User: The target is an SCP2 sterol-binding domain-containing protein from Acidimicrobiales.

Target sequence: MTRFLSPEWLAELDAAVASHPRLAELTEAVRIVVEQRITGTDLPAADLPATESGDDRSGETGEVVYHVVLDHGVGSVVAGPAVDPTVTFTQDVSVARAIAAGEESAQRAFMSGDLRVGGNLLDLTAHQGVLVELGDVFAAVRAATDFEAAAEG

Starting minibinder, the initial template: QNYDDITYDQVKKAYDYFKENGLLDEELATVFEKILESFEKNGEADEEDVRKLMYEMLGRFQF

All structures and binding outcomes here are computational estimates, and none has been measured.

Explain how the binder edit F63Y changes binding to the target.

Model: It leaves predicted binding about as is. The binder's C-terminal F63 rests against target F89. Tyrosine keeps that contact and adds a hydrogen bond to target Q36, which may only repay the cost of taking its hydroxyl out of water. The template keeps F63.

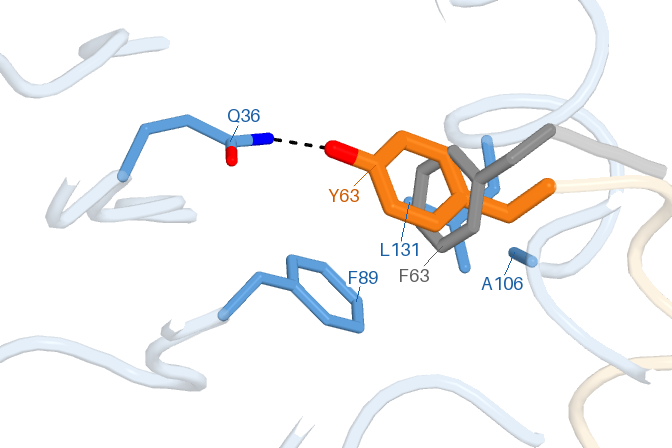
F63Y beside target Q36 and F89, with the old side chain in gray, the new one in orange and target residues in blue. Only one of the repeated predictions is pictured each time, with dashes for its possible hydrogen bonds; the text goes by what most predictions agree on, which may be fewer bonds.

User: Quick question: does L58A make the binder bind the target better?

Model: No, it is predicted to bind worse. L58, in the binder's third helix, nestles against target Q107, F110, V117 and L121. The mutant has no reliable bound pose, probably because a methyl group cannot fill this largely hydrophobic space. L58 stays.

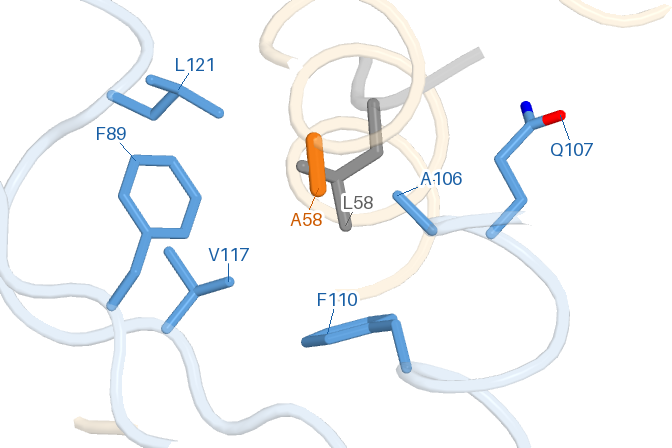
L58A with target Q107, F110, V117 and L121.

User: How would binding shift if the binder took on L53K?

Model: It is predicted to weaken sharply. L53, also in the third helix, lies against target L122, and the lysine mutant cannot be placed with confidence. A charge is probably costly where two leucines used to meet, so the edit is dropped.

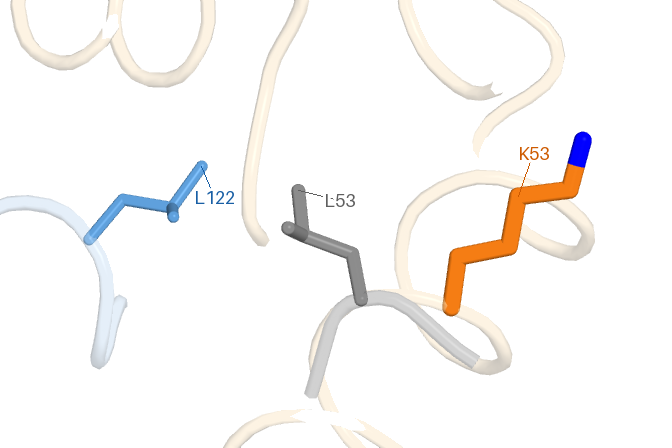
L53K near target L122, with the mutant laid onto the template's pose.

User: Does the Y17F mutant weaken or strengthen the association with the target?

Model: It does neither appreciably in the predictions. At this site in the binder's first helix, either ring touches target T125 and A126, suggesting that the hydroxyl adds little in this template. Y17 is retained.

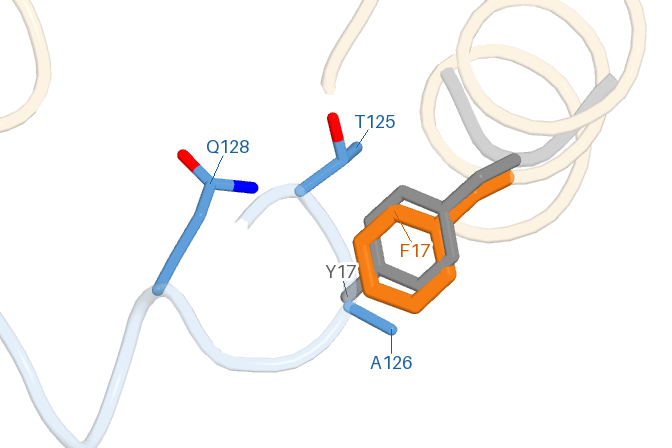
Y17F alongside target T125, A126 and Q128.

User: Does V11K help or hurt?

Model: It hurts predicted binding. V11 in the first helix only grazes target L122, and the mutant's placement is uncertain. So light a contact hardly explains the loss, though a long, charged side chain may disturb nearby hydrophobic packing. The template keeps valine.

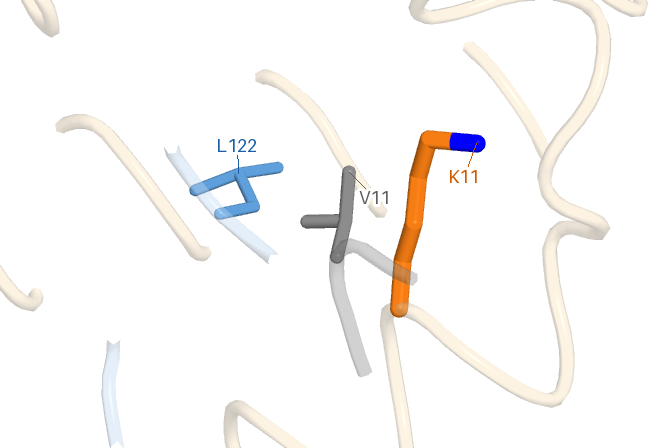
V11K near target L122, with the mutant superimposed on the template's pose.

User: Is the L58I mutant predicted to be the better binder here?

Model: No, it is predicted to be comparable. Isoleucine keeps leucine's contacts with target Q107 and F110, and trades V117 and L121 for A106. Given the loss with alanine, a medium-sized aliphatic group seems to matter more than where it branches. L58 remains.

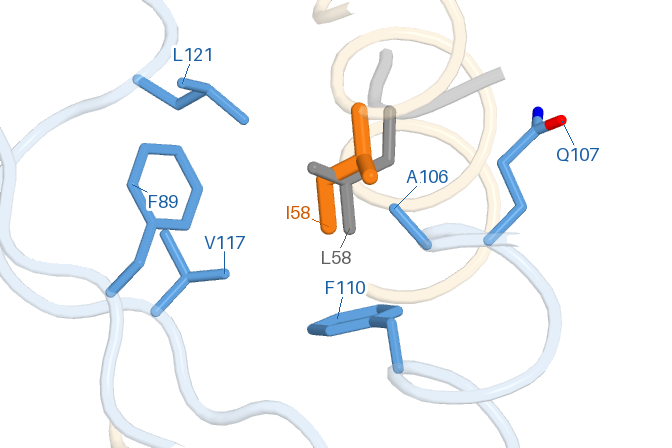
L58I among target A106, Q107, F110, V117 and L121.

User: Explain briefly how I6F changes binding to the target.

Model: It erodes predicted binding. I6, in the binder's N-terminal loop, leans on target L122, whereas the mutant yields no dependable pose. Both side chains are hydrophobic, so the ring's size or shape is the likelier problem. The edit is not kept.

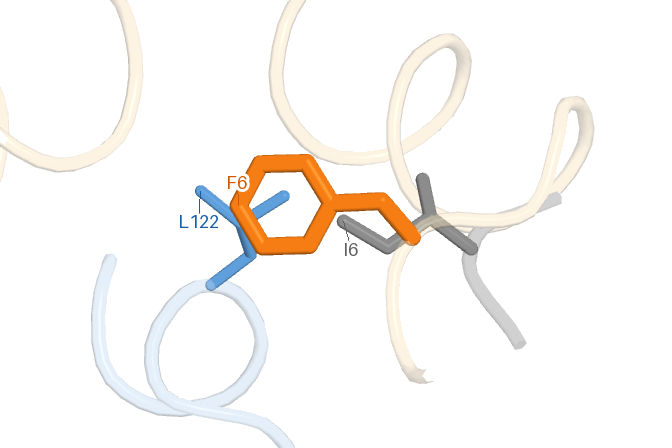
I6F next to target L122.

User: Quick question: does Q62P make the binder bind better?

Model: Yes, predicted binding goes up greatly. Q62, in the binder's C-terminal loop, has no lasting contact with the target, while proline settles against target L131, L134, G135 and F138. Its compact nonpolar ring probably suits this hydrophobic patch better than a polar amide, and its restricted backbone may steady the tail.

Elsewhere, binder L23 reaches target Q128, binder F61 exchanges target L121 for V34 and F89, and binder A14 leaves target T125. This mutant becomes the template.

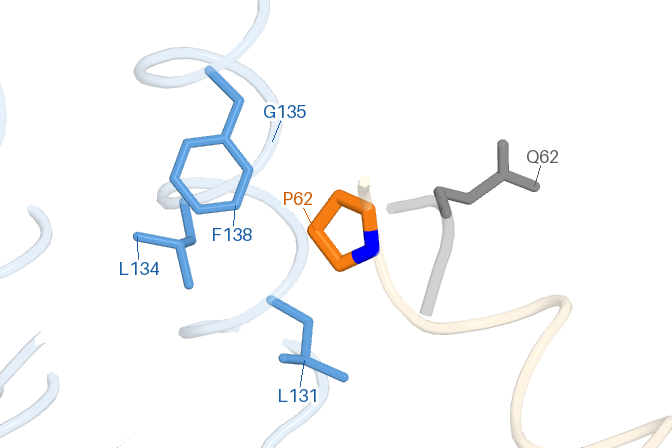
Q62P with target L131, L134, G135 and F138, with the earlier binder laid onto the mutant's pose.

User: How would binding shift if this template took on F63L?

Model: It is expected to weaken greatly. In this template, F63 touches target F89, I99, A106 and L115, and its backbone hydrogen-bonds to target R142. Leucine holds on to F89 alone.

Binder F61 also slips from target V34 and F89 back to L121, and binder L23 loses target Q128. Contacts gained by binder Q10 and Y17, with target N120 and T125 respectively, do not compensate. Since tyrosine is tolerated in the starting design, the site appears to need a large aromatic ring. F63 stays.

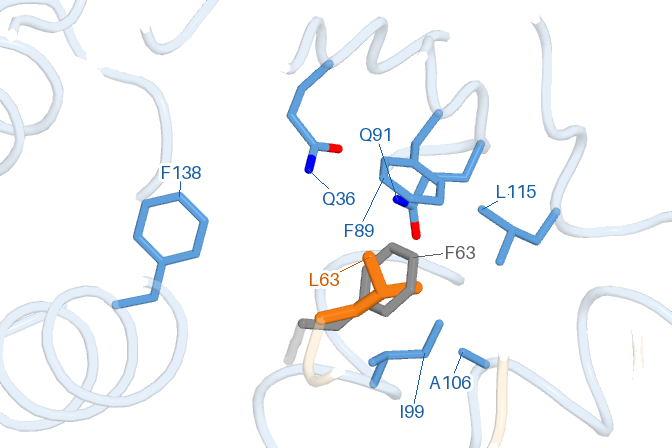
F63L among target F89, I99, A106 and L115.

User: Does the L58F mutant weaken or strengthen the association?

Model: It weakens the predicted association by a wide margin. L58 now fits against target F89, F110, V117 and L121, and with phenylalanine no trustworthy pose emerges. The ring probably crowds a space that alanine underfills and that leucine or isoleucine suits. The template is unchanged.

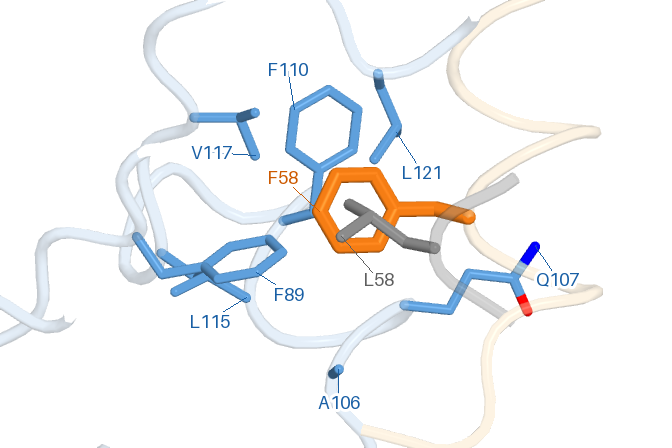
L58F with target F89, F110, V117 and L121.

User: Does M54I help or hurt?

Model: Neither, by the predictions. M54 in the third helix meets target F110, L121 and L122. Isoleucine meets F110 and V117, while binder Y17 picks up target T125. The exchanged contacts seem roughly to balance, and M54 is kept.

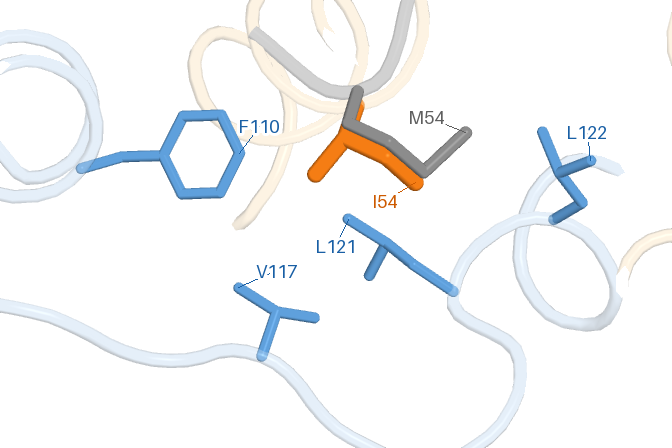
M54I beside target F110, V117, L121 and L122.

User: Is the P62A mutant predicted to be the better binder?

Model: No, it is predicted to be far worse. Alanine gives up proline's contacts with target L131, L134, G135 and F138 and finds no stable replacement. Binder Q1, L23 and L58 also lose target R116, Q128 and F89, respectively, although binder Y17 gains target T125 and binder F61 gains target L121.

With both glutamine and alanine far behind, the benefit likely comes from proline's own ring and rigidity, beyond simply removing a polar group. P62 stays.

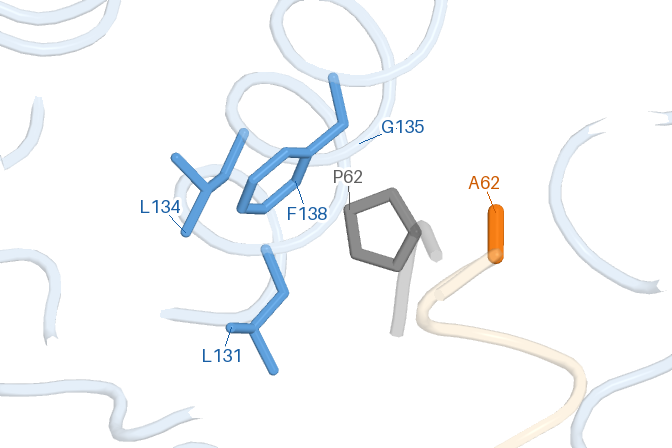
P62A facing target L131, L134, G135 and F138.

User: Explain how R51L changes binding.

Model: It boosts predicted binding greatly. R51 in the third helix lies against target F110 and hydrogen-bonds to the backbone of target M111. Leucine keeps only the F110 contact, so the local contacts alone do not explain the gain. An uncharged, hydrophobic side chain may be easier to bury beside that ring.

The binder's N-terminus also shifts, which may contribute. Its Q1 releases target R116 and V117, while its N2 touches target F110 and hydrogen-bonds to the backbones of target F110 and L115. R51L joins Q62P in the template.

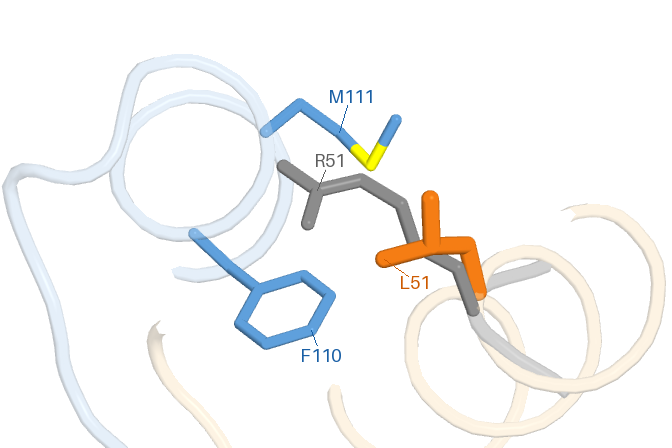
R51L next to target F110 and M111.

User: Quick question: does F61I improve binding?

Model: Yes, predicted binding goes up. F61, in the C-terminal loop, contacts target V34, F89, L124, L131 and F138. Isoleucine retains F89 and L124 and swaps the rest for L121 and T125. The smaller, branched side chain may let the binder sit more snugly along that target helix.

Binder V11 now presses on target L122, binder K13 forms a salt bridge with target D123, and binder Y17 hydrogen-bonds to the backbone of target Q128. In exchange, binder F18 loses target A126, and binder F63 loses its backbone hydrogen bond to target R142. F61I is carried into the template.

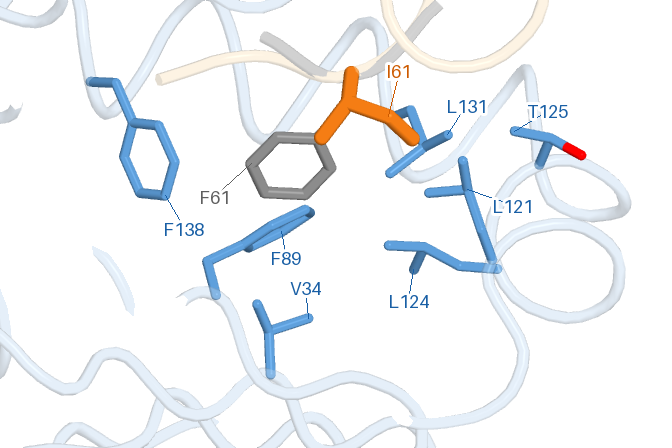
F61I among target V34, F89, L121, L124, T125, L131 and F138.

User: How would binding shift with L51F?

Model: It is predicted to shift very little. L51 touches target F110, and phenylalanine extends to M111 as well. Binder I6 and M54 gain target L122 and binder Y55 gains target F110, but binder M54 loses target V117 and binder R60 loses target Q128. Either hydrophobic side chain seems to serve in place of arginine, and the template keeps L51.

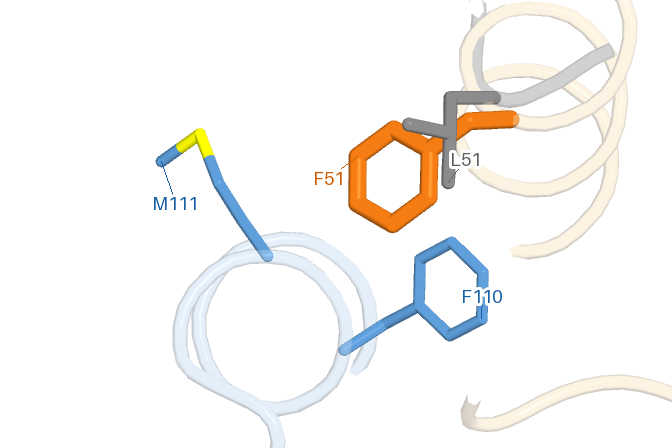
L51F beside target F110 and M111.

User: Does the Q10R mutant weaken or strengthen the association?

Model: It does neither to any clear degree, as modelled. Q10 in the first helix rests on target N120. Arginine preserves that contact and adds a hydrogen bond to the backbone of target G119, while binder I61 gains target L131. The cost of ordering a long, flexible side chain may offset these additions. Q10 stays.

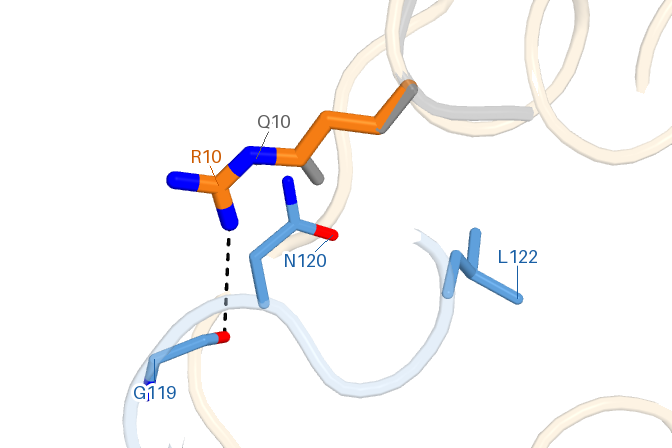
Q10R near target G119, N120 and L122.

User: Which design comes out best overall?

Model: The template carrying R51L, F61I and Q62P. It is predicted to bind far better than the starting design, and its interface is modelled with confidence.

Final sequence: QNYDDITYDQVKKAYDYFKENGLLDEELATVFEKILESFEKNGEADEEDVLKLMYEMLGRIPF

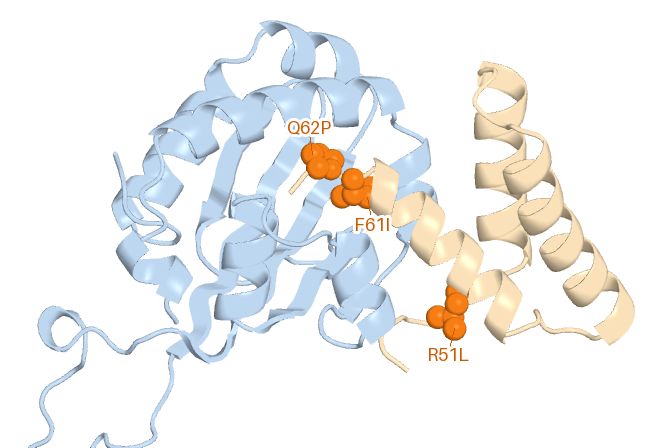
The final complex, with the target in pale blue, the binder in pale orange and the side chains from R51L, F61I and Q62P as orange spheres.

User: What does this target want from a binder?

Model: The predictions favor a closely fitted hydrophobic face built from the binder's third helix and tail. On the helix, L51, L53, M54, Y55, M57 and L58 cover the surface around target F110, M111, V117, L121 and L122. Binder position 51 favors leucine or phenylalanine over arginine, 54 accepts methionine or isoleucine, and 58 calls for an aliphatic side chain of leucine's size.

In the tail, the predictions favor isoleucine over phenylalanine at 61, proline at 62 against target L131, L134, G135 and F138, and an aromatic ring at 63 beside target F89.

Polar contacts border this core. Binder N2 and D4 make backbone hydrogen bonds with target V117, and binder D4 and K13 form salt bridges with target R116 and D123, respectively, though no mutant tests these positions directly. Extra hydrogen bonds from F63Y or Q10R bring no clear predicted gain.

The predictions argue against lysine at binder positions 11 and 53, both near target L122, and against phenylalanine at 6 or 58, alanine at 58, leucine at 63, and glutamine or alanine in place of proline at 62.